# Designing a Binder for an Exposed Strand on a CarD-like Protein

How does a small protein hold on to a surface that is part grease, part charge? This site on a CarD-like protein from Butyrivibrio centers on a β-strand. Its backbone can pair with a strand from a partner, isoleucine and tyrosine side chains lie along it, and arginines, lysines and glutamates crowd around. A partner has to deal with all three features at once.

Experimental data played no part here: the structures and the binding effects are all computational predictions.

Target sequence: MFQINDLVVYGKNGVCSVKGIGTLSLINNDRIYYTLVPVYNKEEIIYAPVENGRIVMREVISREDAKELIDIFPDLEETVVADERDRENCYKQTLLGCNCEKLASMIKTIYNRKCKRISEGKKVTVVDEKYFRQAEEQLFGELAFALDVDKTKISEMISERF

Starting binder, a 67-residue minibinder: QSIEELERELEELMRMISEIIEEEKEEQRDFLNDDDEDDDYFEYRISKDLIAQLQSLEERLRRARSQ

This is the structural model for those sequences.
Amino acid sequence: MFQINDLVVYGKNGVCSVKGIGTLSLINNDRIYYTLVPVYNKEEIIYAPVENGRIVMREVISREDAKELIDIFPDLEETVVADERDRENCYKQTLLGCNCEKLASMIKTIYNRKCKRISEGKKVTVVDEKYFRQAEEQLFGELAFALDVDKTKISEMISERF
Amino acid sequence: QSIEELERELEELMRMISEIIEEEKEEQRDFLNDDDEDDDYFEYRISKDLIAQLQSLEERLRRARSQ
């Protein structure tokens, strides 16, 4: 259970600060909620149920693990999608799982698919563009926070490892 | 500002917030591909501006009623 002032990763919302714990008069039920404020979108308040088995809530990646993930980024195995009809759902599940290494593999996979399609004179698919943007925002946001750098620096650091 | 006017403004704001909450529930159901009737899993994303407006109206109403 997290405490007030803890920093957590909460699903697709990324890194959030816990600002409160308690019932909400606004939602007229007896459930206990975290009051979360996303560190990169401080204009929003998120009320997340404390008892929630569907949305991942976890600690932010450590500085050391963030550095290691960036270092090994070029060596990550690509995401395997056995049936193309499942591709979008596979991307959705990776986003929901909030696993940094799997997100990194997904980003690498979509980037390589984009490069291949462009080399063949084709356009990048709508699904790949949508999920690439979301995966980058989610992963690079967390890595930037853990390393205390600007989000644009993460892309540069990864590119340097190739 | 009369108590009745403040109460009306509060009702209107609460209705707006309820509509936002219902839209977010529907979006989460669609994204999760979840037809479960249980709403216990849903998060609620609400702008700080709306929360600040609600708090302001509640405070103003509390003051008006105490006079």

The target's strand residues Glu44, Ile45, Ile46 and Tyr47 form the middle of the site. Leu26 and Ile27 add a greasy patch, while Arg31, Arg54 and Lys12 supply positive charge. The binder answers with a first helix, an acidic loop, a short strand (residues 44 to 47) and a second helix. Each candidate below changes the working design, which is the best one so far.

## 1. Position 47

What happens if a small polar residue near two target glutamates becomes long and positive? The substitution is S47R, at the end of the binder's strand. Ser47 sits at the fringe of the target's Glu43 and Glu44, without firm contact.

The candidate ranks level with the working design, which stays as it is. Arg47 reaches only the edge of Glu43 and forms no salt bridge in the model. Opposite charges nearby probably add little unless they actually meet.

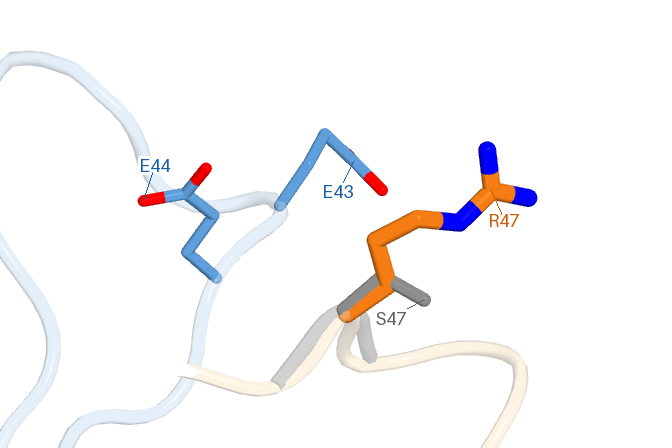
Close-up of S47R with the target's Glu43 and Glu44; the old side chain is gray, the new one orange and the target's residues blue. Dashes in these pictures mark polar contacts in a single prediction; a bond that most other predictions lack is treated as absent in the text.

## 2. Positions 43 and 44

Can the loop-to-strand junction manage with less side chain? E43D/Y44A shortens one residue and strips the other. Glu43 hydrogen-bonds to the target's Tyr10 and Asn13 and packs against Tyr10. Tyr44 lies on Ile27 and Tyr33, and its backbone pairs with Tyr47.

The prediction separates the two designs by nothing meaningful, so the working design is kept. Asp43 holds on to Tyr10 but loses Asn13, and it gains contact with Ala48. Ala44 gives up the packing yet keeps the backbone pairing, which may be why the loss is tolerated.

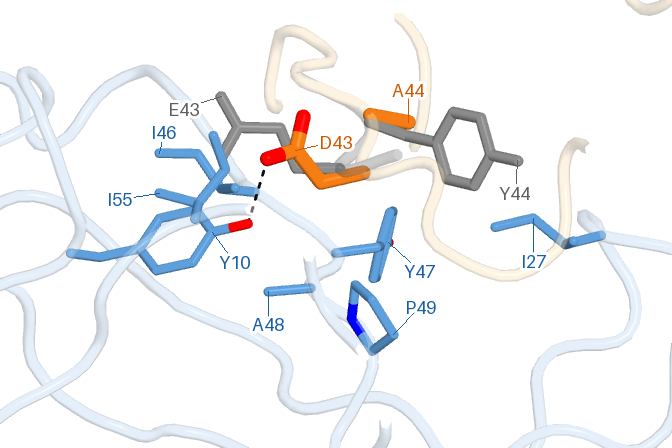
Close-up of E43D/Y44A with the target's Tyr10, Ile27, Ile46, Tyr47, Ala48, Pro49 and Ile55.

## 3. Positions 31 and 54

Would a larger aromatic ring on the first helix find more to hold? F31W is paired with L54A on the second helix. Phe31 packs against the target's Lys12, Lys92 and Leu96, while Leu54 only grazes Leu26.

The result is a tie, and the working design does not change. Trp31 keeps its predecessor's neighbors and adds Leu95 and Tyr131; Ala54 still grazes Leu26. The contacts do not explain why the broader packing brings no predicted gain.

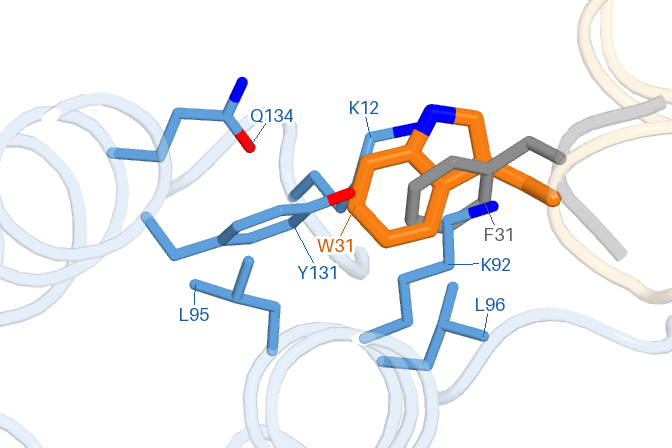
Close-up of F31W with the target's Lys12, Lys92, Leu95, Leu96, Tyr131 and Gln134.

## 4. Positions 46 and 48

What if the strand gains an aromatic ring while the next helix loses a lysine? The substitutions are I46F/K48A. Ile46 packs on the target's Tyr47, and its backbone pairs with Ile45. Lys48 packs on Val37, Lys42, Glu43 and Ile45, its side chain hydrogen-bonds to the backbone of Lys42, and its own backbone pairs with Glu43.

This candidate is predicted to strengthen binding, and both substitutions enter the working design. Phe46 keeps the contacts of Ile46. Ala48 keeps the backbone pairing and packs on Glu43 and Ile45, but the contacts with Val37 and Lys42 are gone. Removing a positive charge from beside Lys42 may help, though the pair is not tested apart.

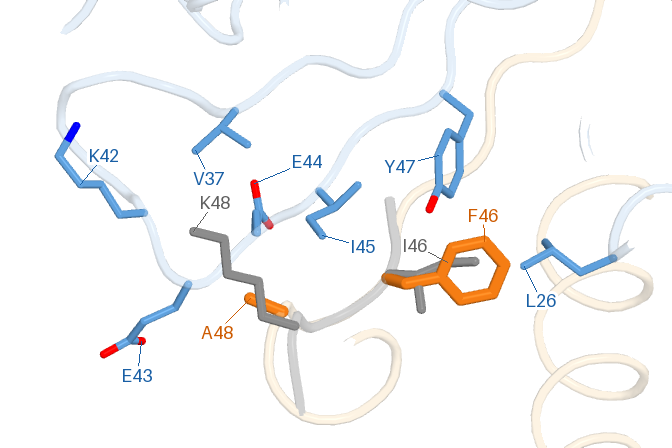
Close-up of I46F/K48A with the target's Leu26, Val37, Lys42, Glu43, Glu44, Ile45 and Tyr47.

## 5. Positions 31 and 43

Does the lysine-lined end of the site prefer an acid to an aromatic ring? F31E is made together with E43T. In the working design Phe31 now packs only on the target's Lys92, and Glu43 hydrogen-bonds to and packs on Tyr10.

The candidate comes out ahead in the prediction, so Glu31 and Thr43 are carried forward. Glu31 forms a salt bridge with Lys12, and Thr43 keeps both kinds of contact with Tyr10. Elsewhere, Ile21 now packs on Ile27 and Asp36 bridges to Arg54. The charge match at Lys12 is a plausible contributor, but the two substitutions arrive together and neither can claim the gain.

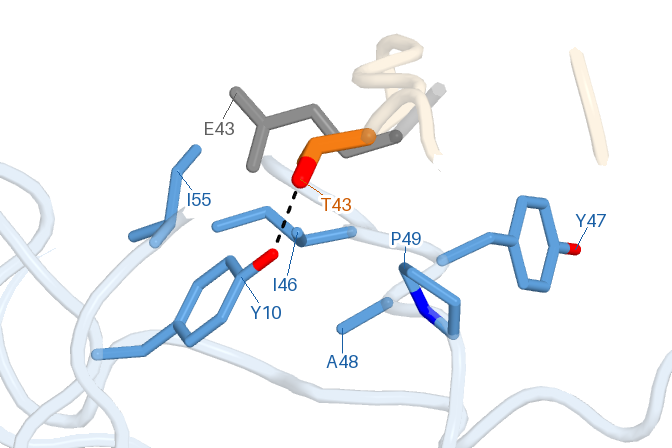
Close-up of E43T with the target's Tyr10, Ile46, Tyr47, Ala48, Pro49 and Ile55.

## 6. Positions 42 and 46

How much does the strand depend on being able to pair? F42L trims a loop residue lying loosely near the target's Tyr33, Tyr47 and Pro49. F46P replaces a strand residue that packs on Leu26 and Tyr47 and pairs with the backbone of Ile45.

The candidate ranks far lower, and the working design stands. Its predicted complex is too uncertain for new contacts to be read. Proline has no backbone N–H to offer once it is in a chain, so damage to the strand pairing is a likely cause, although F42L is present too.

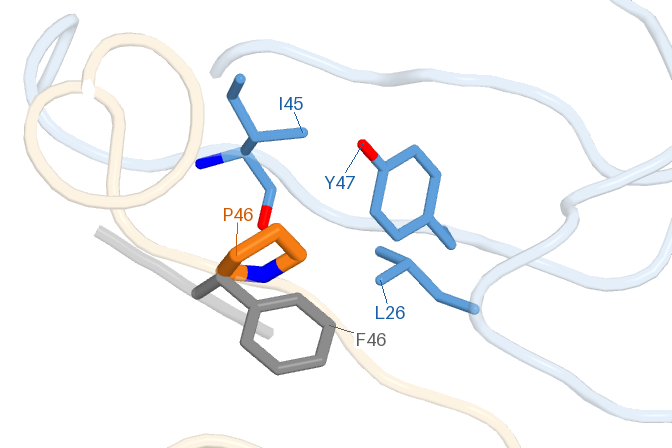
Close-up of F46P, laid onto the earlier design's pose, with the target's Leu26, Ile45 and Tyr47.

## 7. Positions 31 and 32

Can the end of the first helix swap its charged and greasy residues around? E31I/L32Q does roughly that. Glu31 has its salt bridge with the target's Lys12, and Leu32 packs on Arg54.

Neither design pulls ahead, and the working design remains. Ile31 finds no lasting partner on the target, while Gln32 still lies against Arg54. A single surface salt bridge may be worth little here, since losing it carries no clear predicted cost.

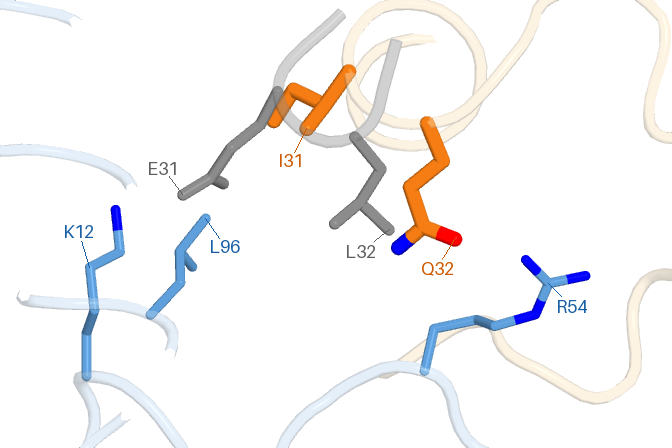
Close-up of E31I/L32Q with the target's Lys12, Arg54 and Leu96.

## 8. Position 32

Does the shape of a greasy side chain matter beside an arginine? L32I moves a branch without changing the size or polarity. Leu32 packs on the target's Arg54.

The ranking barely registers the difference, so Leu32 stays. Ile32 packs on Arg54 as well. The salt bridges from Glu31 to Lys12 and from Asp34 to Arg54 drop out of the model, and the contacts do not show why that goes unpunished.

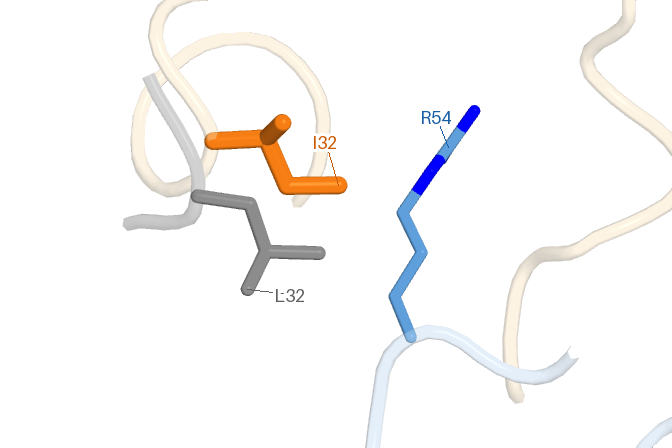
Close-up of L32I with the target's Arg54.

## 9. Positions 14 and 41

Is tryptophan a better fit at either end of the interface? M14W/Y41W tries it in the first helix and in the loop. Met14 packs on the target's Leu26. Tyr41 hydrogen-bonds to Arg31 and packs on Arg31 and Asn52.

The candidate is predicted to bind about as well as the working design, which is retained. Trp14 still packs on Leu26. Trp41 leaves Arg31 for Arg54, and its backbone hydrogen-bonds to Asn52. One set of contacts seems to stand in for another.

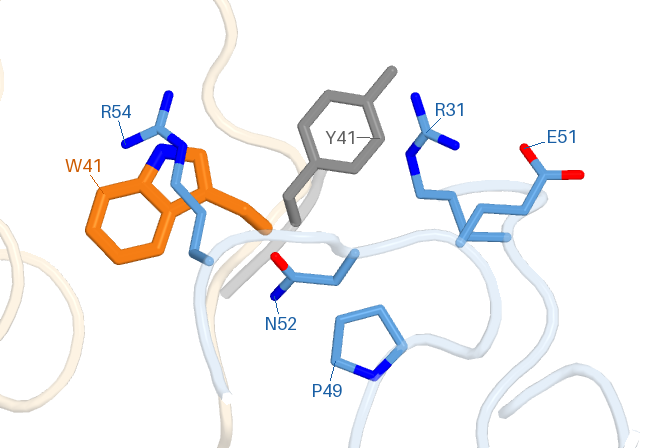
Close-up of Y41W with the target's Arg31, Pro49, Glu51, Asn52 and Arg54.

## 10. Positions 40 and 51

What follows when charge is reversed in the loop and introduced on the second helix? The substitutions are D40R/I51E. Asp40 packs on and salt-bridges the target's Arg31, and its backbone hydrogen-bonds to Tyr33. Ile51 packs on Ile45.

Predicted binding weakens by a large margin, and the working design is left alone. Arg40 still packs on Arg31, now with like charge against like. Glu51 touches Ile45 and hydrogen-bonds to Tyr47. Either the repulsion at Arg31 or the charge set against greasy Ile45 could be to blame, and this candidate cannot say which.

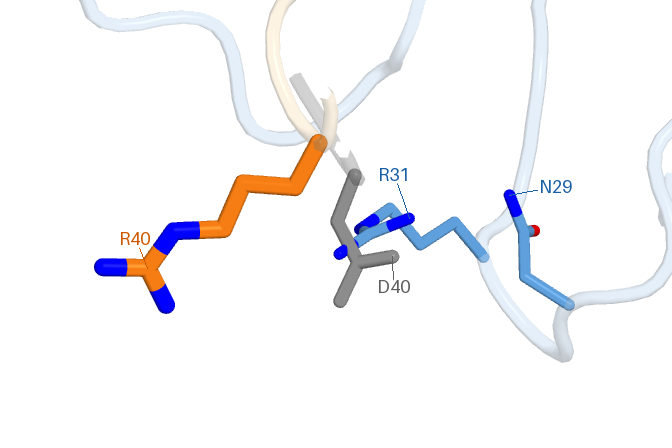
Close-up of D40R with the target's Asn29 and Arg31.

## 11. Positions 41 and 58

Can positive charge replace the loop tyrosine, with another arginine added further along? Y41K removes the ring that hydrogen-bonds to the target's Arg31 and packs on Arg31 and Asn52. E58R changes a second-helix residue with no steady contact.

The two designs rank side by side, so nothing is carried forward. Lys41 packs on Arg54, and Arg58 gains a hydrogen bond to Ser25. That new bond may offset what the loop loses, but the pair hides any separate effects.

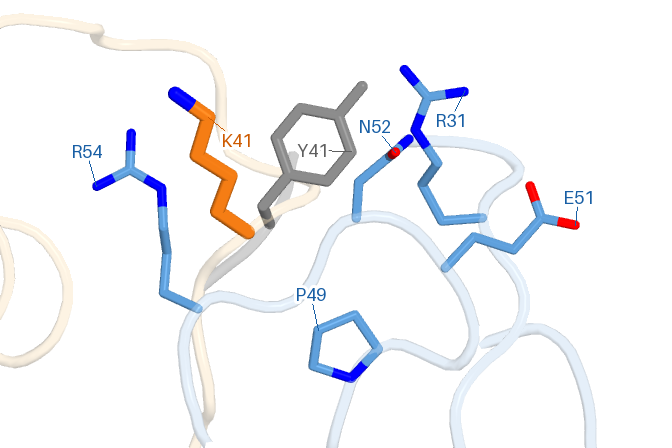
Close-up of Y41K with the target's Arg31, Pro49, Glu51, Asn52 and Arg54.

## 12. Positions 40 and 44

What if the acid and the aromatic ring trade character? D40Y/Y44D puts a ring in the loop and a charge on the strand. Asp40 holds the target's Arg31 by packing and a salt bridge, with a backbone hydrogen bond to Tyr33. Tyr44 packs on Ile27 and Tyr33 and pairs with the backbone of Tyr47.

The candidate falls far behind in the prediction, and the working design continues. Tyr40 packs on Arg54 instead of Arg31. Asp44 keeps the backbone pairing and touches Ile27 but loses Tyr33. A charge pressed against greasy Ile27 is a likely problem, though the change at 40 may share the blame.

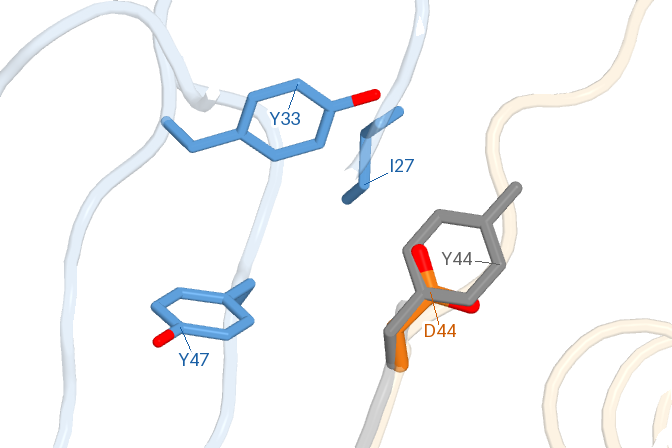
Close-up of Y44D with the target's Ile27, Tyr33 and Tyr47.

## 13. Position 21

Is there a better greasy side chain for the target's Ile27? I21M swaps a branched residue on the first helix for a longer, more flexible one. Ile21 packs on Ile27.

The candidate ranks higher, and Met21 joins the working design. As the only substitution, it earns the credit. Met21 packs on the same Ile27, while Tyr44 loses its packing on Tyr33 and Arg45 its salt bridge with Glu44. The listed contacts therefore do not explain the gain; a better fit from the flexible chain is only a guess.

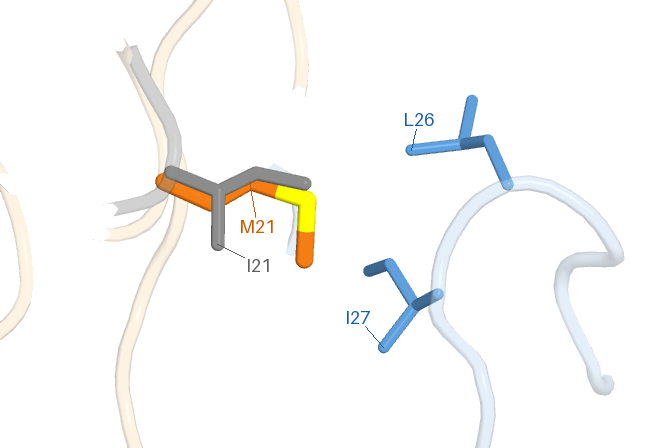
Close-up of I21M with the target's Leu26 and Ile27.

## 14. Position 42

Does the loop need a full aromatic ring here? F42V cuts it down to a small greasy residue. Phe42 hovers near the target's Tyr33, Tyr47 and Pro49 without packing firmly.

The prediction shows no real difference, and Phe42 stays. Val42 hovers near the same three residues. A side chain with so little hold on the target probably has little to lose.

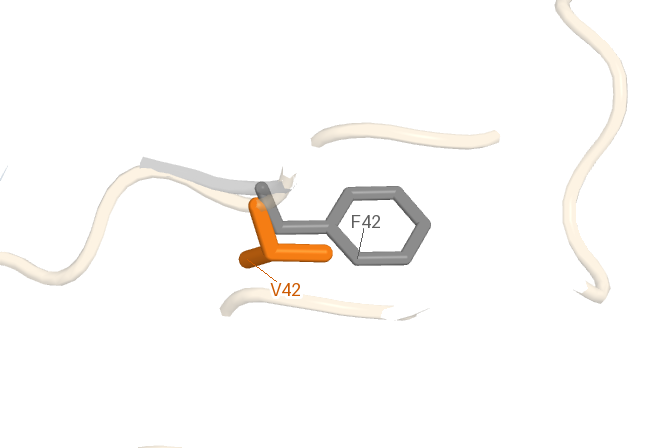
Close-up of F42V; no target residue is close enough to be drawn.

## 15. Positions 41 and 42

Can both neighboring loop rings go at once? Y41K/F42V removes them together. Tyr41 hydrogen-bonds to and packs on the target's Arg31 and Asn52, while Phe42 remains peripheral.

The candidate holds level, and the working design is unchanged. Lys41 packs on Asn52 and Arg54, bringing its positive charge close to that of Arg54. Val42 stays peripheral. The contacts do not reveal what makes up for the lost hydrogen bonds.

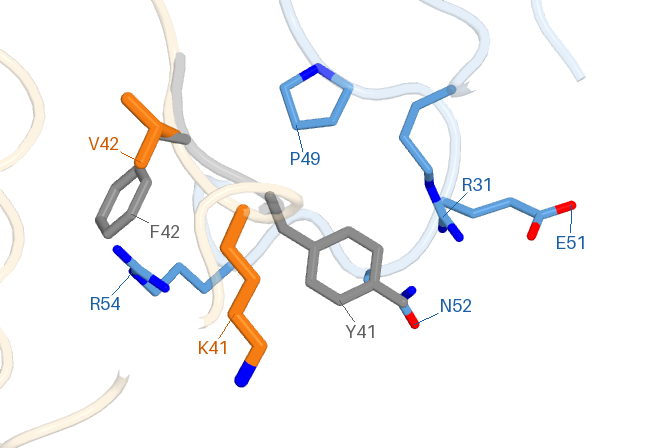
Close-up of Y41K/F42V with the target's Arg31, Pro49, Glu51, Asn52 and Arg54.

## 16. Positions 40 and 48

Will the loop accept a large ring, and the second helix a slightly bigger greasy residue? The substitutions are D40W/A48V. Asp40 packs on the target's Arg31. Ala48 pairs with the backbone of Glu43 and packs on Glu43 and Ile45.

It is another draw in the prediction, and the working design stands. Trp40 moves to Arg54. Val48 keeps the backbone pairing but touches Glu44 rather than Ile45. Tyr41 gains backbone pairing with Asn52, which may compensate for contacts lost elsewhere.

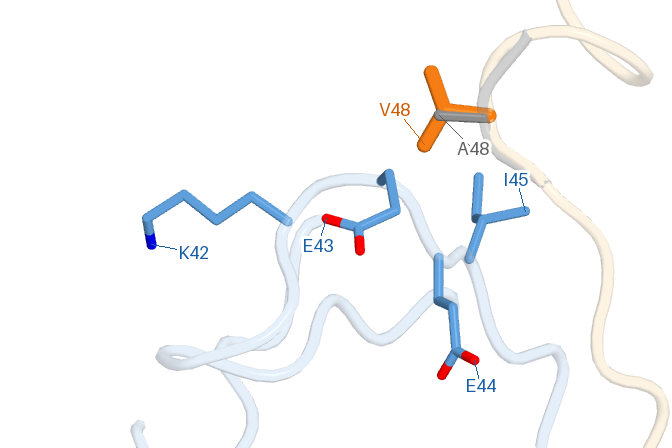
Close-up of A48V with the target's Lys42, Glu43, Glu44 and Ile45.

## What this target wants from a binder

The best design overall is the one completed by I21M, which also carries I46F, K48A, F31E and E43T. It ranks far higher than the starting design.

Final binder: QSIEELERELEELMRMISEIMEEEKEEQRDELNDDDEDDDYFTYRFSADLIAQLQSLEERLRRARSQ

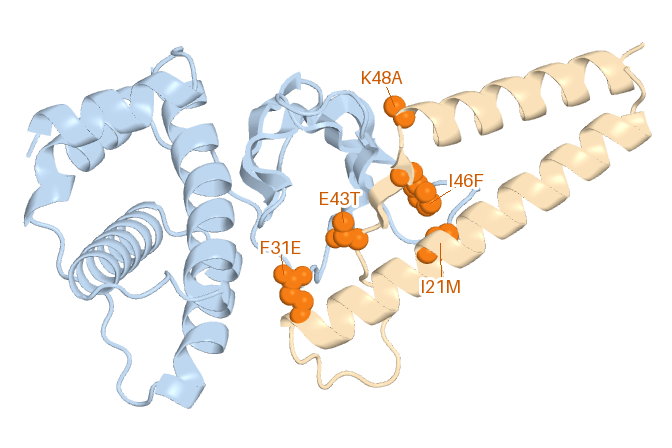
The whole final complex, with the target pale blue, the binder pale orange, and the side chains that differ from the start shown as orange spheres.

The predictions favor a binder strand that pairs cleanly with the target's strand. Binder positions 44 and 46 pair with Tyr47 and Ile45, and position 48 extends the pairing to Glu43. Phenylalanine suits position 46, where it covers Leu26 and Tyr47; proline there is best avoided. Position 48 does well with a small, uncharged residue.

Greasy side chains belong opposite the greasy patches: methionine at 21 against Ile27, and isoleucine at 51 against Ile45. Position 44 seems to tolerate alanine, but aspartate there, like glutamate at 51, appears only in candidates that rank far lower. Both are risks rather than proven faults, because each came with a change at position 40.

Around Arg31 and Arg54, the acidic loop offers matching charge through Asp34, Asp36 and Asp40. Arginine at 40 is a poor bet, yet tryptophan there holds level alongside A48V, so the acid is not strictly required. Glutamate at 31 can reach Lys12, and threonine at 43 keeps hold of Tyr10, but their separate worth is unsettled. Positions 32, 41 and 42 look forgiving in the variants tried, which makes them less promising places to seek a large predicted gain.